User: What surface of XoxI, from Nocardiaceae, does this 71-residue minibinder cover?
Target: MSVKMTINESKRYSVSAEQIWKLCGAPGEIENWLPAVEKSWMEGDVRYAELAGGAGQARERVTEHDDAGHYYVYDYLDGPLVLKSFSSRFAVVPTADGGSEILWTAEFAADDESEGTELAGAVTGMYQGGLENIADVLGSVQS
Starting binder: QDPSRELERYLRRFEEAFREFRRLRERPRTDPDPDRDRRRVQIAIFRLIIYLIAYEEVRRRKERKAEKKKR

Backbone model:
Amino acid sequence: MSVKMTINESKRYSVSAEQIWKLCGAPGEIENWLPAVEKSWMEGDVRYAELAGGAGQARERVTEHDDAGHYYVYDYLDGPLVLKSFSSRFAVVPTADGGSEILWTAEFAADDESEGTELAGAVTGMYQGGLENIADVLGSVQS
Amino acid sequence: QDPSRELERYLRRFEEAFREFRRLRERPRTDPDPDRDRRRVQIAIFRLIIYLIAYEEVRRRKERKAEKKKR
């Protein structure tokens, strides 16, 4: 029986949502901040990502992309992990102190809860690594 | 954030992923689908790779910070 898995990752930053979006808002440039991705590009509305460590290539279709709203939504087409009915949303919102928060959420179906939990752990790990690395990328460009 | 605390966090995540990998390998296999068994091992390996990559990024940051402090 299939089960639904969800991922909800977030991180706050001292820089503005617009500054985060300048780094993160082009889906095909995710290689600039996500350590798990060695190379990324777009072909039409599909993001190609060559994953680090020889892990393979993932393809994801961007279904919504709103630069003014600072979010995009994408579906997983295929890759080294088997992720069924996978949809993800990457969003940046301003915080009251002038900073920002990234909200990176996803859902997918798995054949059972045990495999689903393992898959969710893999995606969560990738998301966490990226969110933590963004602070370093932005800090390295400031004096 | 404090790079030493980040390193410890990623090492702990790696240890948890490795423990799960060992648990999956040591369980009696009762699933008739060998592809599912292979997928679970592959997921575990992928998680280990992800946490090693994250650990290495934090380690590089710590080294750069230490070099700047040494005049």

Expert: It covers a largely nonpolar patch formed by the target's helical residues L119, G121, A122, G125 and M126 and loops around P35, A52 and L81. Acidic target residues flank it: D111, D112, E115 and E118 at one end, E132 and D136 at the other. The binder lays its second helix across the patch, while its first helix adds polar contacts. All structures and outcomes here are computed predictions, untested by experiment.

User: Is the binder change I49G/E57A neutral for binding?

Expert: No, it's predicted to be detrimental. On the second helix, I49 grazes target A52 and G53, and E57 rests against target P35. The variant cannot be placed reliably, so its contacts are unknown. Glycine may weaken the helix, but this step doesn't separate the mutations. The starting design remains the template.

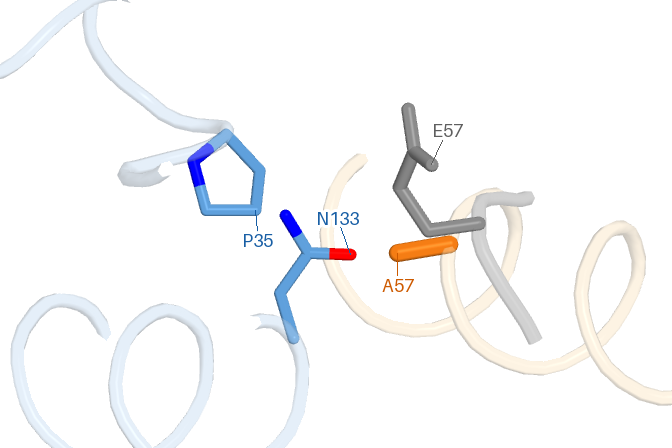
E57A near target P35 and N133, with the old side chain gray, the new one orange and target residues blue. Only one of the repeated predictions is pictured each time, with dashes for its possible hydrogen bonds; the text counts only contacts that most of the models share.

User: E57A alone: gain, loss, or wash?

Expert: A predicted loss, again without a dependable pose. Alanine probably cannot reach target P35 as glutamate does, and this mutation could account for the previous result without I49G.

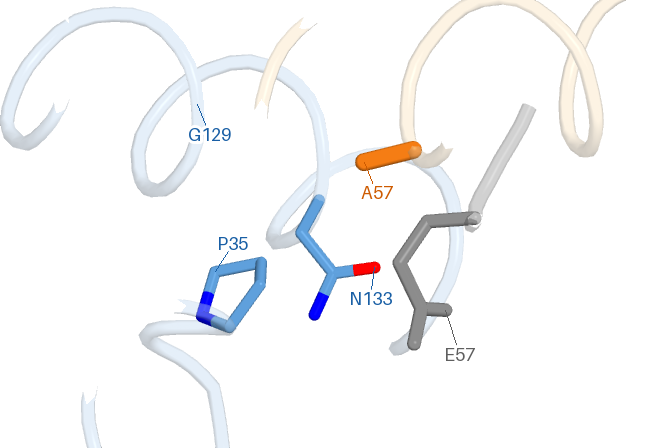
E57A with target P35, G129 and N133.

User: How would you categorise R36Q/R39E for affinity?

Expert: Strongly affinity-reducing, as modelled. On the second helix, R36 forms salt bridges with target D112 and E115, while R39 pairs with D111 and E115 and touches V82. The new arrangement is uncertain, but removing positive charges and adding a negative one beside this acidic cluster plausibly turns attraction into repulsion.

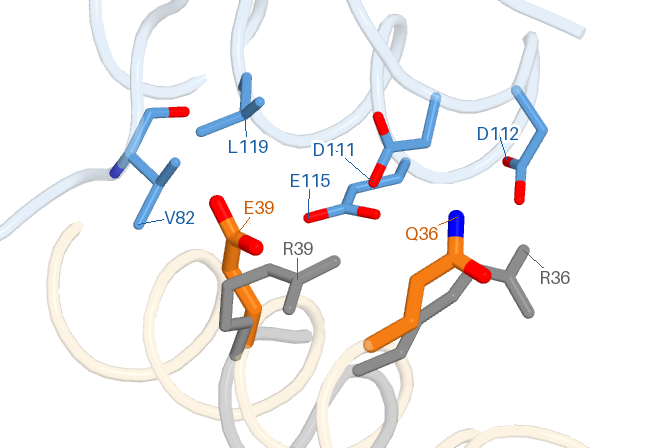
R36Q/R39E laid onto the template's pose, by target V82, D111, D112 and E115.

User: Is L24M/F46Y an upgrade?

Expert: No, a large predicted downgrade. L24, on the first helix, only brushes target E118. F46, on the second, nestles among target L51, A55, P80, L81, A122 and M126. Burying a hydroxyl there could be costly, though with paired mutations and no trustworthy structure, the cause stays open.

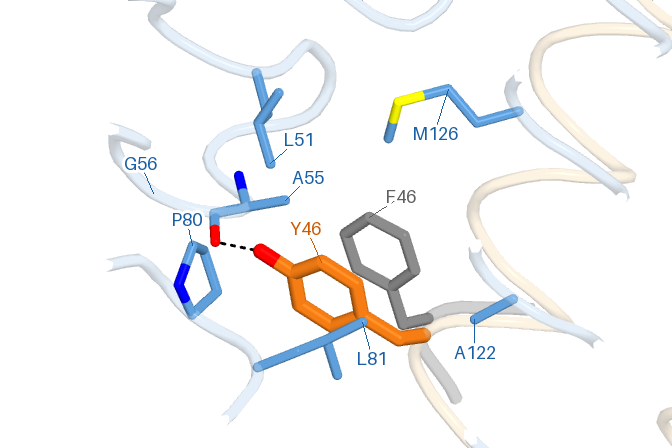
F46Y among target L51, A55, P80, L81, A122 and M126.

User: Does R9Y/E57Y help or hurt?

Expert: It hurts predicted binding. R9, on the first helix, pairs with target E132, and E57 meets target P35. Where the tyrosines would settle is unclear, but an uncharged ring cannot keep R9's salt bridge and may fit poorly beside P35.

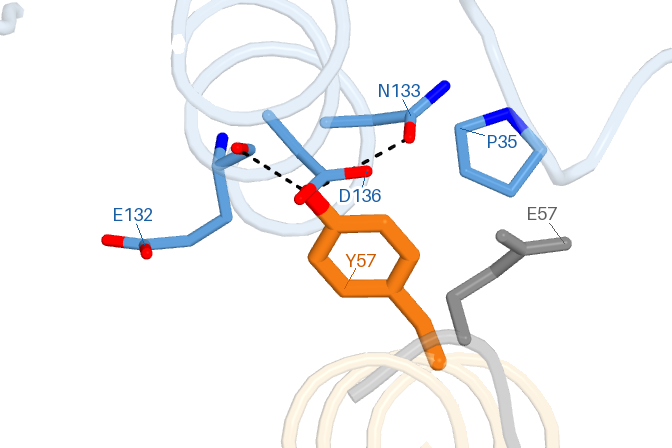
E57Y near target P35, E132, N133 and D136.

User: Is R13Q/R47Y a neutral change?

Expert: No, it's computed to be very detrimental. R13, on the first helix, hydrogen-bonds to target Q128 and pairs with E132. R47, on the second, lies over target G121 and A122. No convincing pose emerges; a rigid ring may be awkward so close to the target's helix.

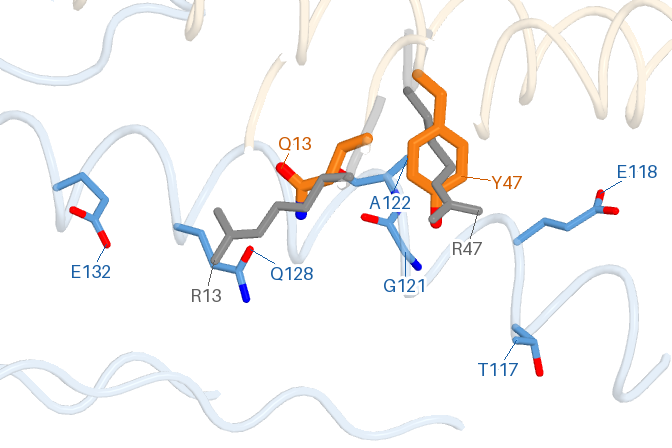
R13Q/R47Y with target G121, A122, Q128 and E132.

User: Quick check on R36I/I53L: gain, loss, or wash?

Expert: A large predicted loss. Isoleucine cannot reproduce R36's salt bridges to target D112 and E115, and leucine reshapes the second-helix side chain that meets target P35 and A52. The variant's contacts are unresolved, and either change could contribute.

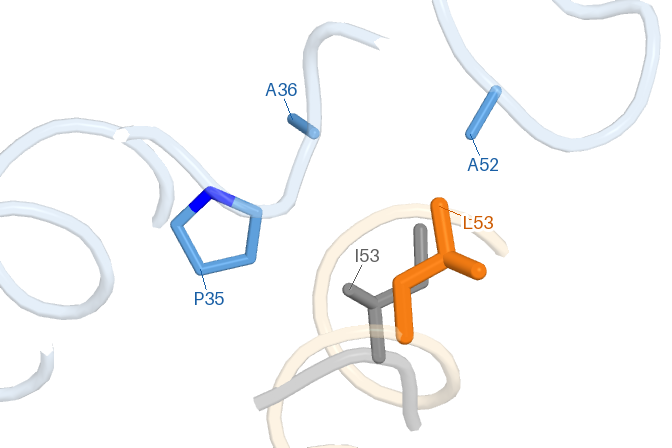
I53L beside target P35, A36 and A52.

User: Which category does R9K/R39N fall into?

Expert: Affinity-reducing, by prediction. Lysine retains the charge R9 offers target E132, whereas asparagine lacks the charge and reach R39 brings to target D111 and E115. That makes R39N the likelier cause, although there is no reliable pose to support this.

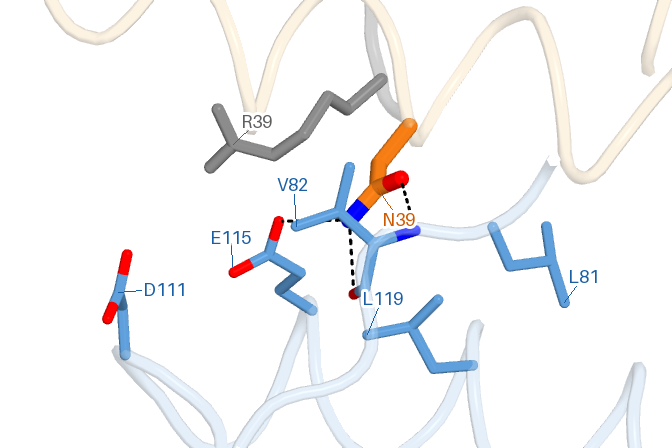
R39N near target V82, D111 and E115.

User: Is E6A/R39V an upgrade?

Expert: No, a steep modelled downgrade, with the binder's placement in doubt. E6, on the first helix, sits near the like-charged target E132, so alanine should ease repulsion. Any such benefit seems outweighed by losing R39's salt bridges, and valine also suits helices poorly.

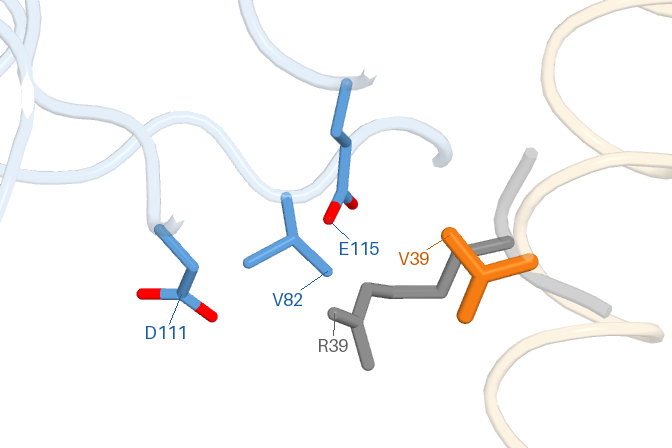
R39V with target V82, D111 and E115.

User: Does R47Q help or hurt?

Expert: Neither, in the prediction. Glutamine keeps arginine's contact with target A122 and hydrogen-bonds to the backbone of G121. Elsewhere, binder R40 settles against target E118, while binder F46 loses target M126. Position 47 apparently needs no positive charge. The template is unchanged.

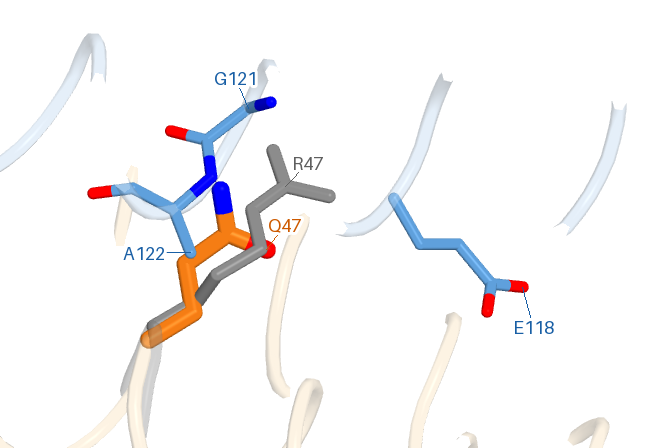
R47Q beside target E118, G121 and A122.

User: Is L24H/I50T neutral for binding?

Expert: Yes, it's predicted to be neutral. H24 presses against and hydrogen-bonds to target E118, which leucine hardly reaches. On the second helix, T50 keeps I50's contact with target M126 but loses G125, and binder F46 loses M126. A new polar contact may offset poorer nonpolar packing. Neither mutation is kept.

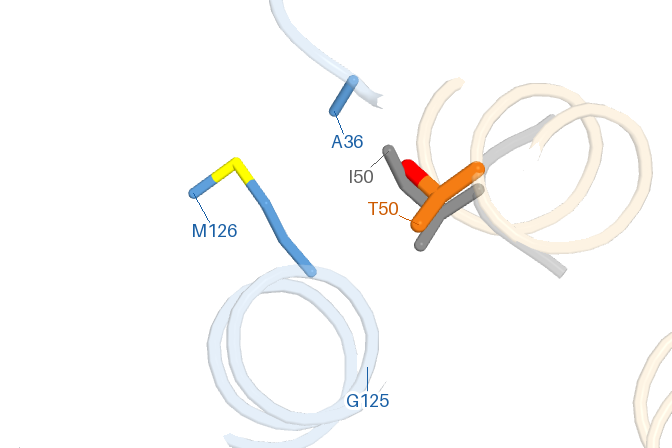
I50T with target A36, G125 and M126.

User: R13S/R27Q: gain, loss, or wash?

Expert: A computed wash, so neither carries forward. Serine gives up R13's bonds to target Q128 and E132, and binder loop position 27 has no lasting target contact either way. R13 thus looks dispensable, which hints that R47Y drives the earlier R13Q/R47Y loss.

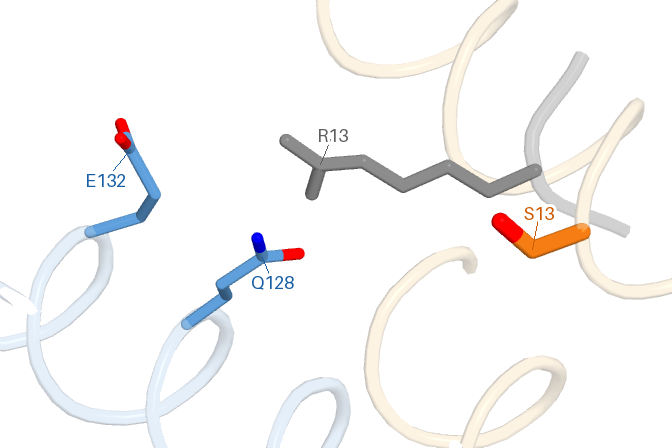
R13S near target Q128 and E132.

User: How would you categorise E6Y/R36D?

Expert: Affinity-reducing, as predicted. Tyrosine removes a negative charge near target E132, but aspartate introduces one where R36 pairs with target D112 and E115. The complex is too uncertain to read, though repulsion is plausible, and every variant replacing R36 so far fares worse.

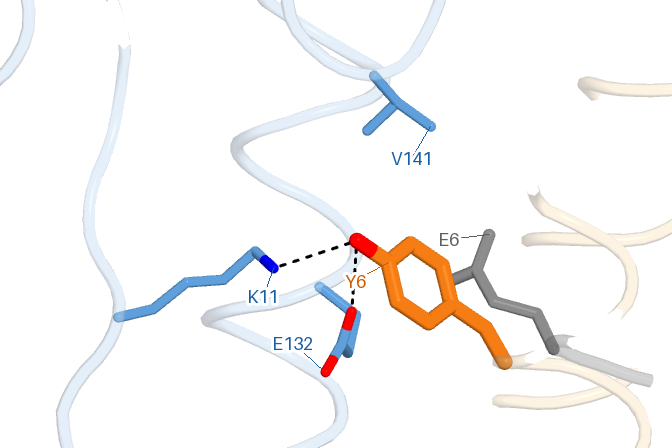
E6Y with target K11, E132 and V141.

User: Is E6R/F46Y an upgrade?

Expert: No, more of a predicted sidegrade, and the template stays. R6 replaces a like-charge pairing with salt bridges to target E132 and D136. Y46 keeps most of phenylalanine's neighbours but loses target P80, while binder R13 and R36 lose their bridges to target E132 and E115, respectively. Tyrosine can evidently fit, perhaps at a cost that R6 offsets.

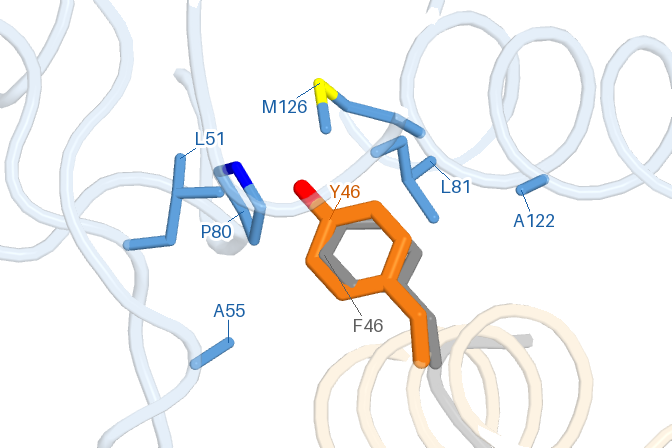
F46Y amid target L51, A55, P80, L81, A122 and M126.

User: Does L52Q help or hurt?

Expert: It helps predicted binding, and this variant becomes the template. Position 52, on the second helix, makes no consistent target contact as either residue. Binder I43 and I49 gain contacts with target E115 and G53, respectively, while binder R13 and R36 lose bridges to E132 and E115. These shifts don't clearly explain the gain, which may be indirect.

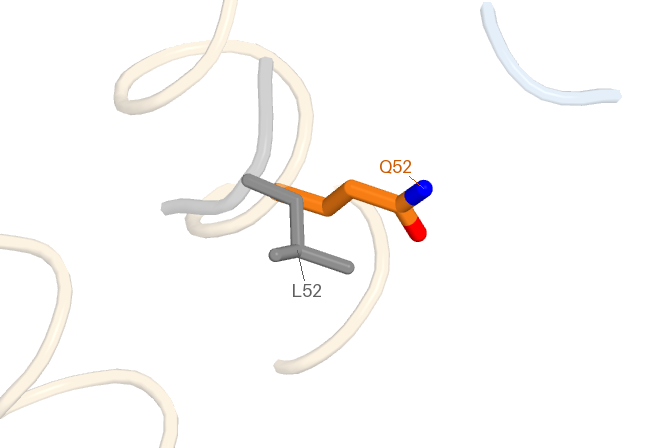
L52Q, with no target residue close enough to draw.

User: On that template, is E6R/D31G neutral?

Expert: No, it's predicted to be highly beneficial, and both mutations join the template. Where E6 faces a like charge, R6 lies against target E132 and forms a salt bridge with D136. Binder R36 also regains its bridge to target E115. Charge matching is an appealing explanation, but D31G may contribute through the binder's loop, even though neither residue there steadily touches the target.

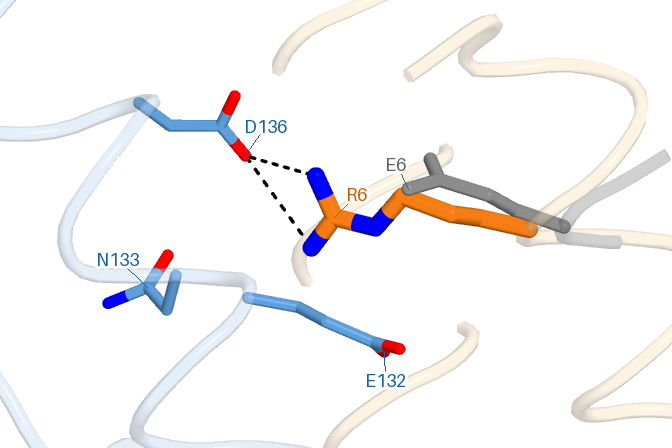
E6R beside target E132, N133 and D136.

User: And R47K/I53A: gain, loss, or wash?

Expert: A predicted gain, so both are kept. In the current template R47 touches target A122, and lysine reaches G121 as well. A53 keeps target P35 but gives up A52, which binder I49 picks up. Binder I50 gains target A36, and binder F46 trades target A55 for M126. Smaller side chains may let the helix seat differently, though neither mutation is tested alone.

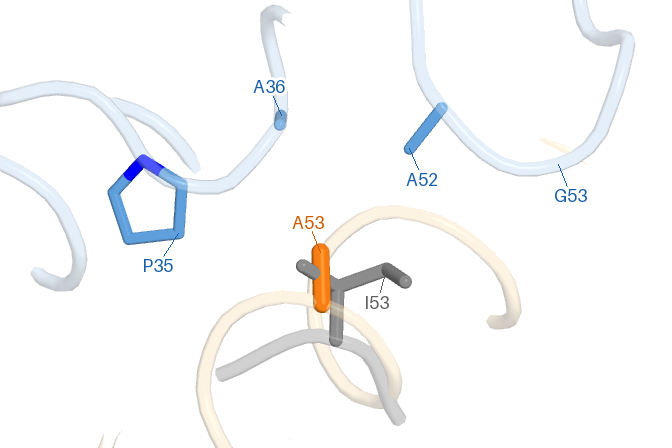
I53A near target P35, A36, A52 and G53.

User: Which design comes out best overall?

Expert: The one carrying E6R/D31G/R47K/L52Q/I53A, which is predicted to bind far better than the start and has a confidently modelled interface.
Final binder: QDPSRRLERYLRRFEEAFREFRRLRERPRTGPDPDRDRRRVQIAIFKLIIYQAAYEEVRRRKERKAEKKKR

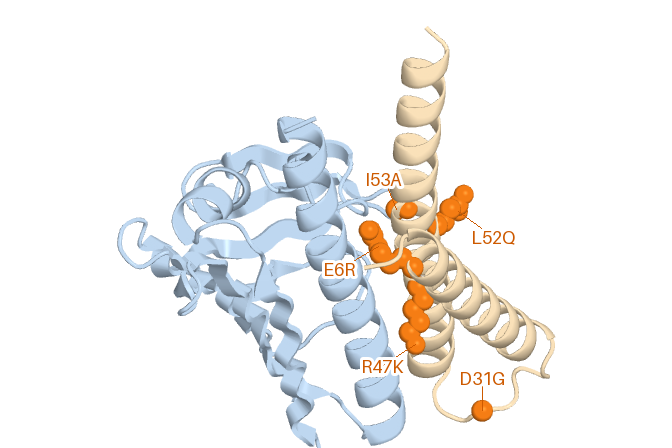
The final complex, with the target pale blue, the binder pale orange and side chains that differ from the start as orange spheres.

User: So what does this target want from a binder?

Expert: The predictions favor a nonpolar helical face with positive charge at both ends. In the middle, binder I43 covers target L81, E118 and L119, F46 fills the site lined by target L51, P80, L81, A122 and M126, and I49 and I50 extend the packing toward target A52 and G125. A flexible side chain such as lysine, arginine or glutamine suits binder position 47, and alanine suffices at 53 alongside K47.

At one end, binder R36, R39 and R40 meet target D111, D112, E115 and E118. At the other, binder R6 and R9 pair with target E132, and R6 also reaches D136. Away from the interface, the predictions favor Q52, while G31 is supported only together with R6.

They argue against trimming binder E57 to alanine and, on evidence from paired mutations, against removing the positive charge at 36 or 39 or putting tyrosine at 47. Phenylalanine looks safer than tyrosine at 46, whereas R13 appears replaceable.